Sequence variation in a minibinder against an asterid F-box domain-containing protein

The target is an F-box domain-containing protein from asterids, or possibly one domain of it, with the sequence: MDYFFTSDDLSPTSPGDACRSSPISRRFKSAAESDTIWERFLPSDYEQIILRSVSPVVSATKKDLYFRLCNSPILLDGGNLSFSLEKETGKKCYMIPARELIIIWGDTPRYWTWTSHPNSRFLEVAELRDVCWLDIKGKMGTQMLSQKTTYASYLVFKMAEKYYGLDAAKAYVRLVREVDENEARDKAIIVCLKSKGQHFGRLPKERKDGWMEIEIGEFFNDEGDAGEVEMCLIEIKDLHWKSGLIVEGMELRPKETR

The starting minibinder has the sequence: MSGDLKVKLALQLFMELKRLKKEGVSENSDEYKEVKKEYNEVMDELKKNNEALYLMVSFYVASYGKKAQEIFLKLLNDYKRRQ

Co-folded model of the target and the binder:
């Protein structure tokens, strides 16, 4: 005997609401497990996204797919991009690997080396050997991101055993069509890539995987039609030597604005 | 390589030459000569292709370590906007 309504009649408003539905009512439980309900929580383009995956994404249900994408990021486009879902909202998260960042002299071995790291999902990470001009940029099309969403951008990194010159750097994020680079640099924040006795600027936090992260800026993605977002980390003041930064990538995650 | 990237490389190579001298490496050594050669090649390309950028780098190198970096970055950014 089947008491449930169509899944449309009892749709929860968020993925978290769906998980919190009462298990006592058979009608509510059946609707909460419906593939139709869970497919609504997936991004509208999720099929195109998972087709880009390096490894096949196999799931028995849309609910299983949703939580798989929340819990286990997938690699897209031959490993050139990482994708996941934010579990409370189903909004898109991305990480751009160091190999896809614009790193000034990143292909010059005396300045940057490319190595594997056991805790990275990517094949290579970038290690700063020695430069005076630190300039790292990431770009992403706003059409790839969730609409009506405030995003935060993070540098994901470690420090080598020996490092120097990285106590302070400037960071900014801009929507390229809305803010020119000079304006963004004038409003850049100061980040501290390593905690020391002198605390100036934004400090990094440790991730569960043992990498460090530091927020480099925020932006609002309205309709996804603003062209590119550009995320930058620079240290070019006084041309002092810098060494020992290990870059995994730059990550974009929804930031709760309430 | 764009003219903006050549400017930054020239400054990087200039700083390498200064560090080699501070570390006691002879200007006659192969190590110093190789970096100097790269520096001269970049500066020659700047001079051929963009005399304004060449002159800006040359003035910065000549006045190195003063307040020139902020002025230089401002001039470089203004130049880039006009392109």
């Amino acid at each position: 005997m089947d008491y449930f309504f169509t899944s449309d009649d009892l749709s929860p408003t968020s993925p978290g609401d769906a998980c919190r539905s009462s298990p006592i009512s058979r009608r509510f439980k059946s609707a909460a497990e419906s593939d139709t309900i869970w497919e609504r929580f997936l991004p509208s383009d999720y099929e195109q996204i998972i087709l880009r995956s390096v490894s096949p994404v196999v799931s028995a249900t849309k609910k299983d797919l949703y939580f798989r994408l929340c819990n286990s990021p997938i690699l897209l486009d031959g490993g050139n991009l990482s994708f996941s879902l934010e579990k409370e909202t189903g909004k898109k998260c991305y990480m751009i690997p160091a190999r896809e960042l614009i790193i000034i002299w990143g292909d010059t071995p005396r300045y940057w080396t490319w190595t594997s790291h056991p805790n990275s999902r990517f094949l290579e990470v970038a290690e700063l050997r020695d430069v005076c001009w630190l300039d790292i940029k990431g770009k992403m099309g706003t059409q790839m991101l969730s609409q009506k969403t405030t995003y935060a951008s993070y540098l994901v990194f470690k420090m080598a055993e020996k490092y120097y010159g990285l106590d302070a750097a400037k960071a900014y994020v801009r929507l390229v069509r809305e803010v020119d680079e000079n304006e963004a640099r004038d409003k850049a924040i100061i980040v501290c890539l390593k905690s020391k006795g002198q605390h100036f600027g934004r400090l990094p936090k440790e991730r569960k995987d043992g990498w460090m992260e530091i927020e480099i800026g925020e932006f609002f993605n309205d309709e996804g039609d603003a062209g590119e977002v550009e995320m930058c980390l620079i240290e070019i003041k006084d041309l002092h030597w810098k060494s020992g930064l290990i870059v995994e990538g730059m990550e974009l995650r929804p930031k709760e604005t309430r | 390589m764009s003219g903006d990237l050549k400017v930054k490389l020239a400054l990087q190579l200039f700083m390498e030459l200064k560090r080699l001298k501070k570390e006691g490496v002879s200007e006659n050594s192969d190590e110093y000569k190789e970096v100097k050669k790269e520096y001269n090649e970049v500066m020659d390309e700047l001079k051929k292709n963009n005399e304004a950028l060449y002159l800006m780098v040359s003035f910065y190198v000549a006045s190195y370590g003063k307040k020139a970096q902020e002025i230089f970055l401002k001039l470089l950014n203004d130049y880039k906007r006009r392109q």

Structures and outcomes alike are computed rather than measured, each change being judged by how a predictive model rates the interface.

1. Methionine in place of Lys8, in the binder's first helix, leaves the modelled interface about as it was. The lysine rests against target Trp105 and Trp133 and forms a salt bridge with Asp135, but also lies near the like charge of target Arg185. Methionine keeps the tryptophan contacts and removes both attraction and repulsion, which may offset each other. Binder Glu16 also stops packing against target Arg110. The starting design remains the parent sequence, the best so far and the basis for the next comparison.

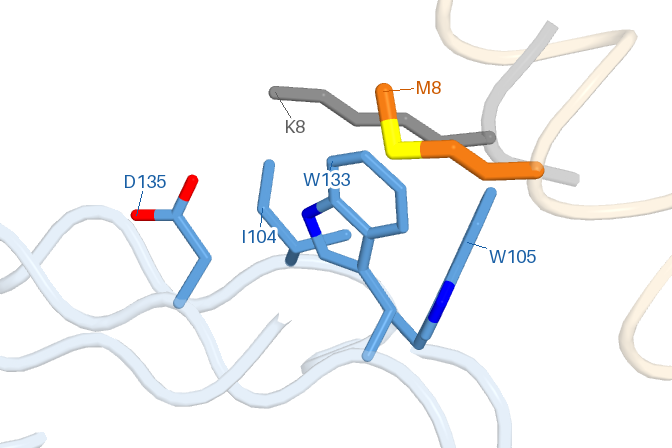
Methionine in place of binder Lys8, with the old side chain in gray, the new one in orange, and target Ile104, Trp105, Trp133 and Asp135 in blue. These views use one predicted model apiece and draw its polar contacts as dashes; the text follows the consensus of the predictions, so the two can differ.

2. Tyrosine in place of Leu9, in the first helix, is predicted neither to stabilize nor to destabilize the complex. Like leucine, the ring lies against target Trp105, and it also reaches Tyr111, while binder Gln69 gains contact with target Leu239. The added contact brings no evident benefit, and the substitution is not kept.

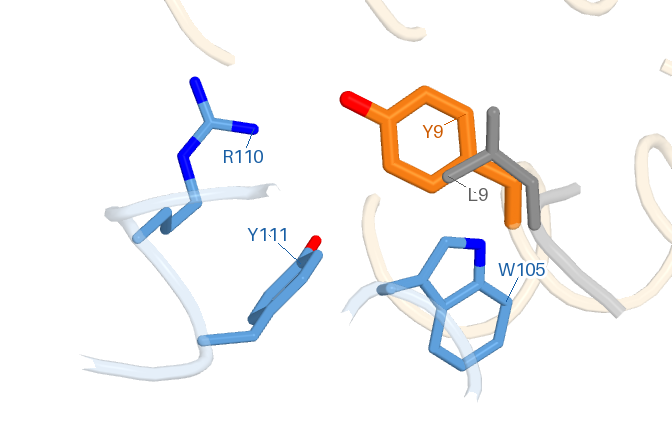
Tyrosine in place of binder Leu9, with target Trp105, Arg110 and Tyr111.

3. With glutamine in place of Leu9, the modelled interface is essentially unchanged in quality. The polar side chain only grazes target Trp105, and binder Glu16 loses its packing against target Arg110. The hydrophobic contact made by leucine therefore seems to contribute little. The parent sequence stands.

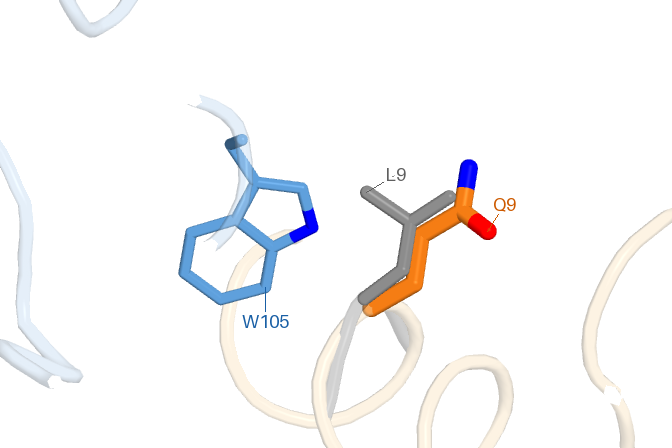
Glutamine in place of binder Leu9, beside target Trp105.

4. This step combines phenylalanine in place of Gln12 in the first helix, aspartate in place of Glu38 in the second, and valine in place of Gln69 and tyrosine in place of Arg81 in the fourth. Together they are predicted to destabilize the complex. In the parent sequence, Gln12 lies against target Trp105, Tyr111 and Val131 and hydrogen-bonds to the backbone of Cys132 and Trp133. Binder Glu38 forms a salt bridge with target Arg110, Gln69 bonds to the backbone of target Asp238, and Arg81 touches target Asn182. The variant cannot be placed reliably on the target, so its contacts are unknown. Loss of the polar interactions is a plausible cause, but no single substitution can be blamed, and all are discarded.

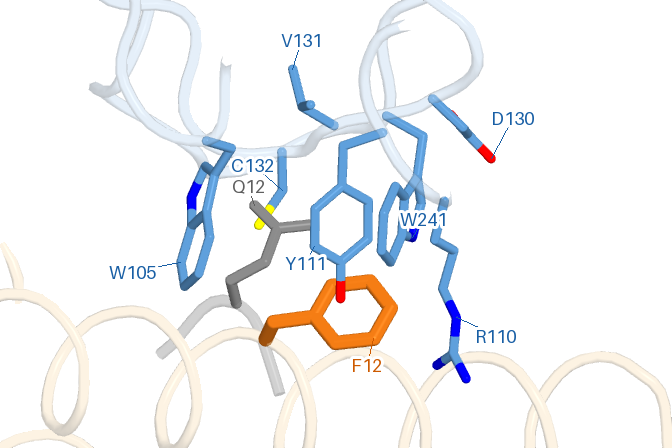
Phenylalanine in place of binder Gln12, among target residues including Trp105, Tyr111, Val131 and Cys132.

5. Leucine in place of Arg81, near the end of the fourth helix, makes no appreciable difference to predicted stability. Arginine lies against target Asn182, whereas the shorter leucine scarcely reaches it, which suggests that this contact matters little. The parent sequence retains arginine.

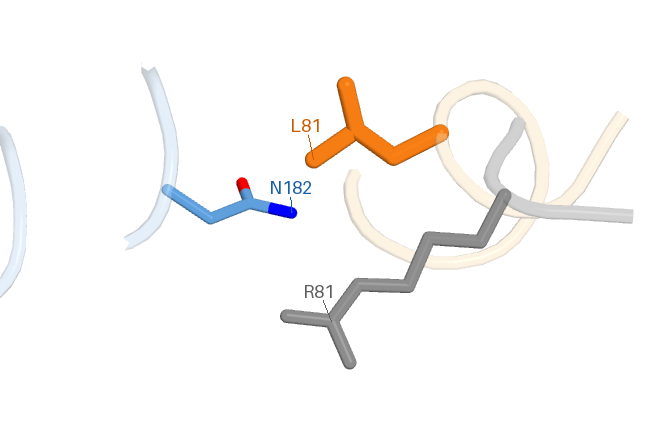
Leucine in place of binder Arg81 near target Asn182, with the old binder superimposed on the new pose.

6. Phenylalanine in place of Gln69, in the fourth helix, is predicted to stabilize the complex greatly. Glutamine touches target Asp238 and hydrogen-bonds to its backbone, while the ring instead settles against Lys237 and Leu239 in the same target loop. Covering the leucine and the aliphatic part of the lysine may, in this sequence context, be worth more than the lost hydrogen bond. The variant becomes the parent sequence.

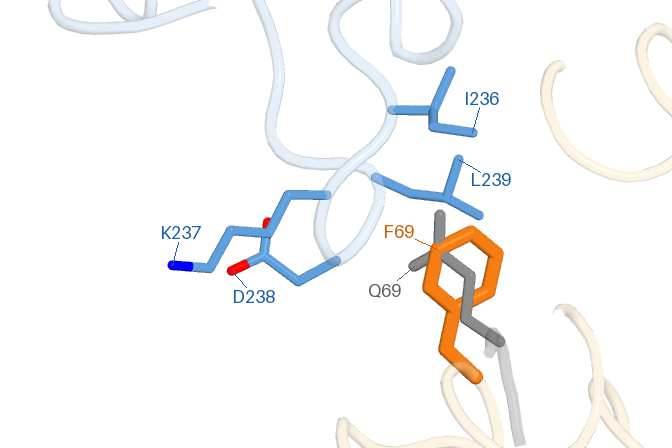
Phenylalanine in place of binder Gln69, with target Ile236, Lys237, Asp238 and Leu239.

7. With tyrosine in place of Met15, in the first helix, the modelled interface deteriorates. Both side chains contact target Cys132 and Leu239, but binder Gln12 no longer packs against Cys132 in the variant. A rigid, bulky ring may fit this space less well than flexible methionine and so disturb the glutamine a turn away. Met15 is retained.

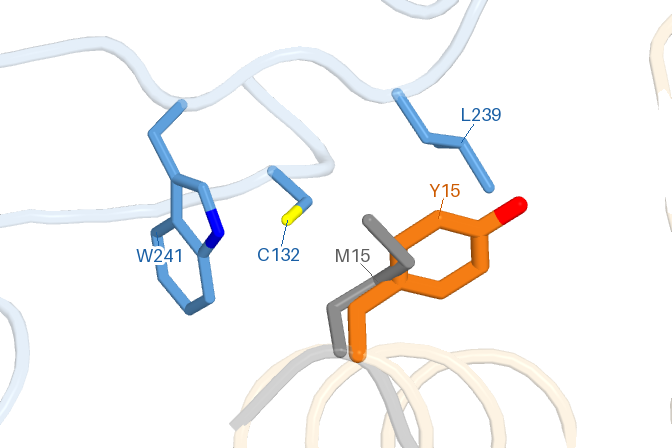
Tyrosine in place of binder Met15, with target Cys132, Leu239 and Trp241.

8. Threonine in place of Leu9 is predicted to stabilize the complex. A hydrogen bond to target Trp105 replaces the leucine's nonpolar contact. Binder Leu5 and Lys8 gain contact with target Ile104, and binder Phe69 with target Ile236, although binder Gln12 loses its packing against target Cys132 and its bond to the Trp133 backbone. Since neither tyrosine nor glutamine helps here, the benefit may come from a short side chain that places a hydroxyl by the tryptophan and lets neighbouring residues approach. Thr9 is carried forward.

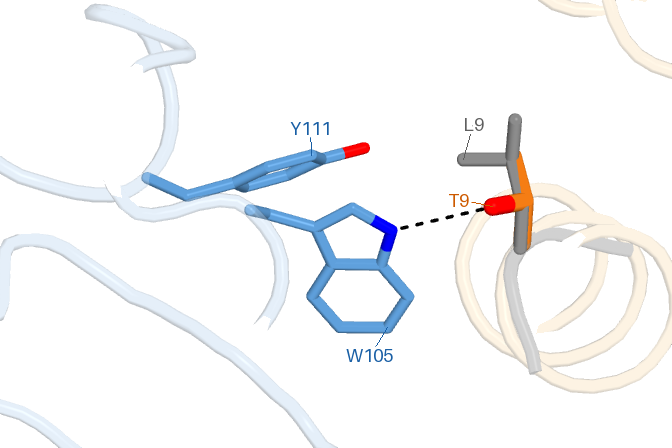
Threonine in place of binder Leu9, with target Trp105 and Tyr111.

9. Glutamate in place of Thr9 is predicted to destabilize the complex. It touches target Trp105 without forming the hydrogen bond. Binder Gln12 recovers the interactions lost in the previous step, but binder Lys8 parts from target Ile104 and binder Arg81 from target Asn182. This partial reversal supports the inference that the size and hydrogen bond of threonine matter more than polarity alone. The parent sequence keeps Thr9.

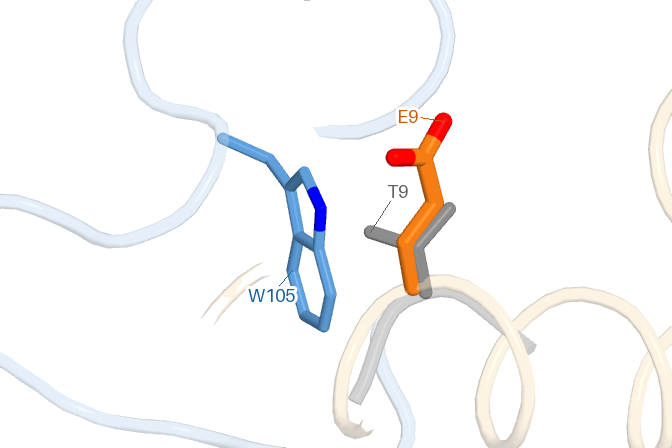
Glutamate in place of binder Thr9, beside target Trp105.

10. With lysine in place of Arg81, the modelled interface neither improves nor deteriorates. Lysine preserves the positive charge but only brushes target Asn182, while binder Thr9 adds packing against target Trp105. As with leucine, loosening the arginine's contact with Asn182 appears to cost little. The substitution is not adopted at this step.

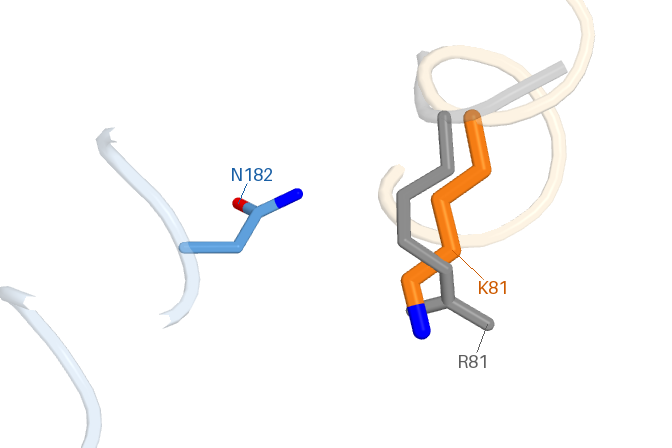
Lysine in place of binder Arg81, beside target Asn182.

11. Glutamate in place of Lys37, in the second helix, has no clear effect on predicted stability. Neither residue makes a persistent contact with the target, which probably explains why a charge reversal is tolerated. The parent sequence is unchanged.

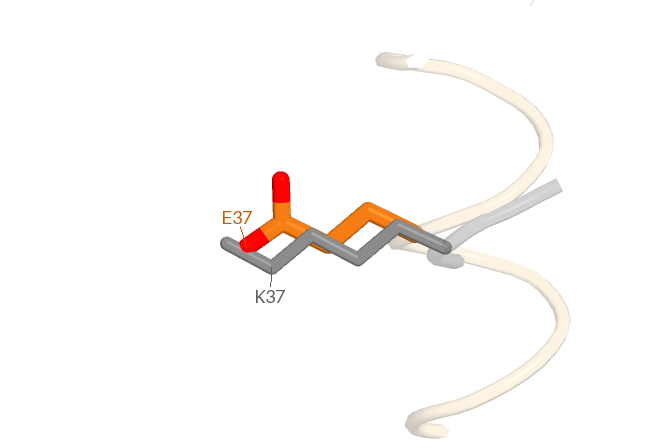
Glutamate in place of binder Lys37, with no target residue near enough to be drawn.

12. With phenylalanine in place of Leu76, in the fourth helix, the modelled interface improves. Leucine has no consistent partner on the target, whereas the larger ring reaches target Trp133, a residue also contacted from the binder's first helix. More complete burial of this tryptophan is a likely reason for the gain. Phe76 enters the parent sequence.

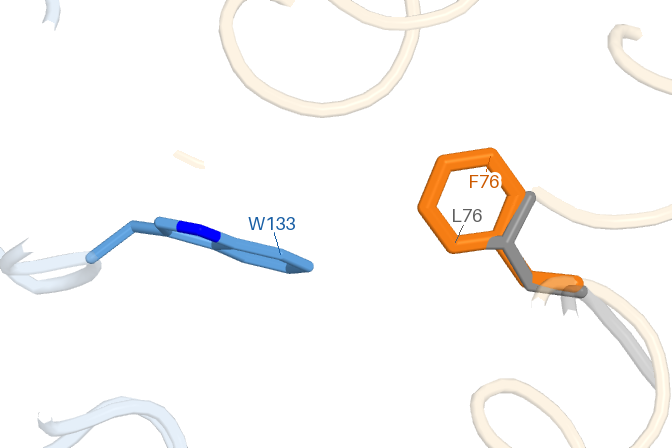
Phenylalanine in place of binder Leu76, beside target Trp133.

13. This step combines valine in place of Lys8, glycine in place of Tyr64, glutamate in place of Phe69 and lysine in place of Arg81. Together they are predicted to stabilize the complex. Val8 stays against target Trp105 and Trp133 but gives up the contact with Ile104 and the salt bridge to Asp135. Binder position 64, in the loop before the fourth helix, has no lasting target contact as either residue. Phe69 had lain against target Trp133 and the stretch from Ile236 to Leu239; Glu69 packs only against Lys237 and hydrogen-bonds to the backbone of Asp238, close to that residue's negative charge. Lys81 trades contact with target Asn182 for a salt bridge to Asp180. Elsewhere, binder Leu11 meets target Leu239 and binder Phe72 meets target Trp133, while binder Glu16 loses packing against target Arg110 and Tyr111. The new interactions may outweigh the losses, but the gain cannot be assigned to any one substitution, and Lys81 alone was neutral in an earlier parent sequence. All four are carried forward.

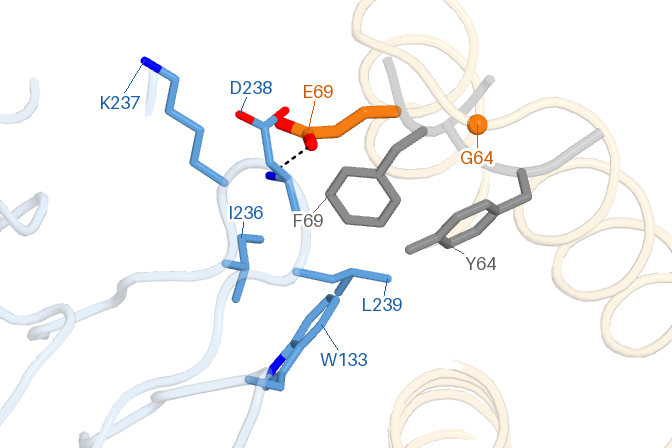
Glutamate in place of binder Phe69 and glycine in place of binder Tyr64, with target Trp133 and Ile236 to Leu239.

14. Tryptophan in place of Glu69 leaves the predicted stability of the complex much the same. It removes the charge opposition with target Asp238, lies against target Trp133, Asp238 and Leu239, and hydrogen-bonds to the backbone of Ile236 and Lys237. Binder Glu16 regains packing against target Tyr111. However, binder Leu5 loses target Trp105, and binder Leu11 loses target Trp133 and Leu239. The large ring may simply take over surface that the first helix already covered. The parent sequence keeps Glu69.

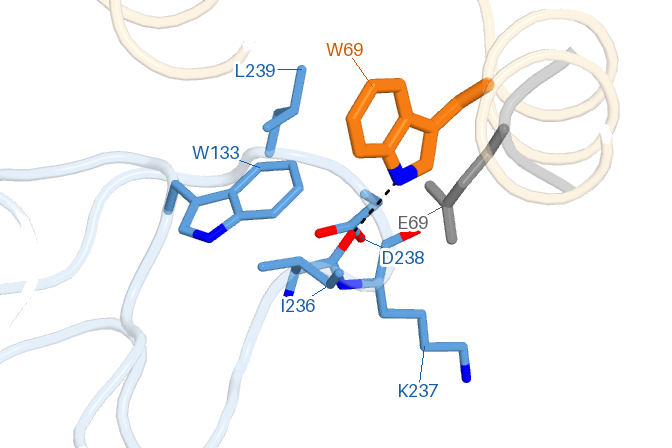
Tryptophan in place of binder Glu69, with target Trp133 and Ile236 to Leu239.

15. With leucine in place of Gln12, the modelled interface deteriorates sharply. Glutamine sits among target Trp105, Tyr111, Val131 and Trp241 and hydrogen-bonds to the backbone of Cys132. No dependable binding arrangement emerges for the variant, so its contacts cannot be described. A leucine side chain cannot make that bond, which suggests that the site needs a polar partner despite its hydrophobic walls. Gln12 is retained.

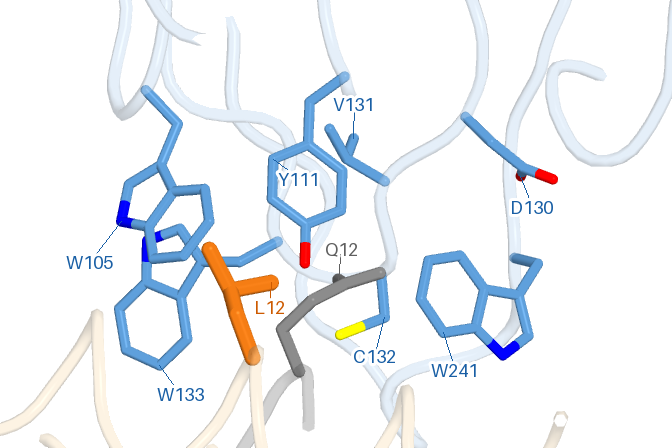
Leucine in place of binder Gln12, among target residues including Trp105, Tyr111, Val131, Cys132 and Trp241.

The best design overall is that of step 13, which has a confidently modelled interface and is predicted to form a far more stable complex than the starting design. It differs from the start by Val8, Thr9, Gly64, Glu69, Phe76 and Lys81, and its sequence is: MSGDLKVVTALQLFMELKRLKKEGVSENSDEYKEVKKEYNEVMDELKKNNEALYLMVSFYVASGGKKAEEIFLKLFNDYKKRQ

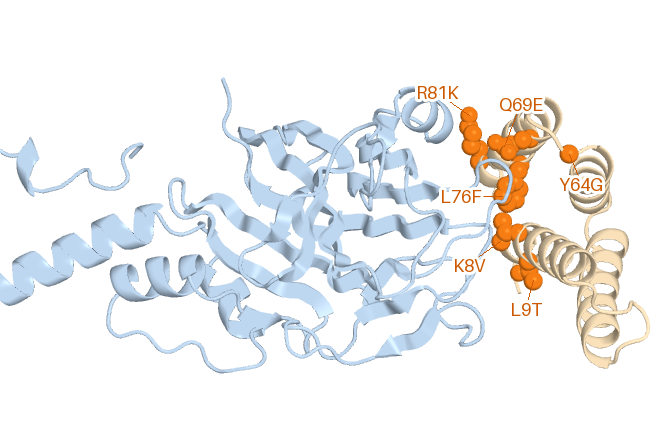
The whole final complex, with the target in pale blue, the binder in pale orange and the side chains that differ from the start as orange spheres.

For this target, the predictions favor a binder that covers Trp105, Trp133, Leu239 and Trp241, all in loops, while offering hydrogen bonds to the nearby backbone. On the binder's first helix, they favor glutamine at position 12, flexible methionine over tyrosine at 15, and threonine at 9, where it bonds to target Trp105. Position 8 appears to need aliphatic contact with the tryptophans more than it needs a charge. Around this core, binder Glu16 and Glu38 pair with target Arg110 and binder Arg19 with target Asp130, although none of these salt bridges is tested alone.

On the fourth helix, the predictions favor phenylalanine at position 76, against target Trp133. Position 69 depends on context: phenylalanine far outperforms glutamine, yet glutamate and tryptophan perform alike in the final background. Position 81 accepts arginine, leucine or lysine, and position 37 in the second helix takes either charge. The changes to avoid, by these predictions, are a hydrophobic replacement for Gln12, tyrosine at position 15 and glutamate in place of Thr9. Added bulk is not favored for its own sake, since a larger side chain can gain contacts without improving the modelled interface.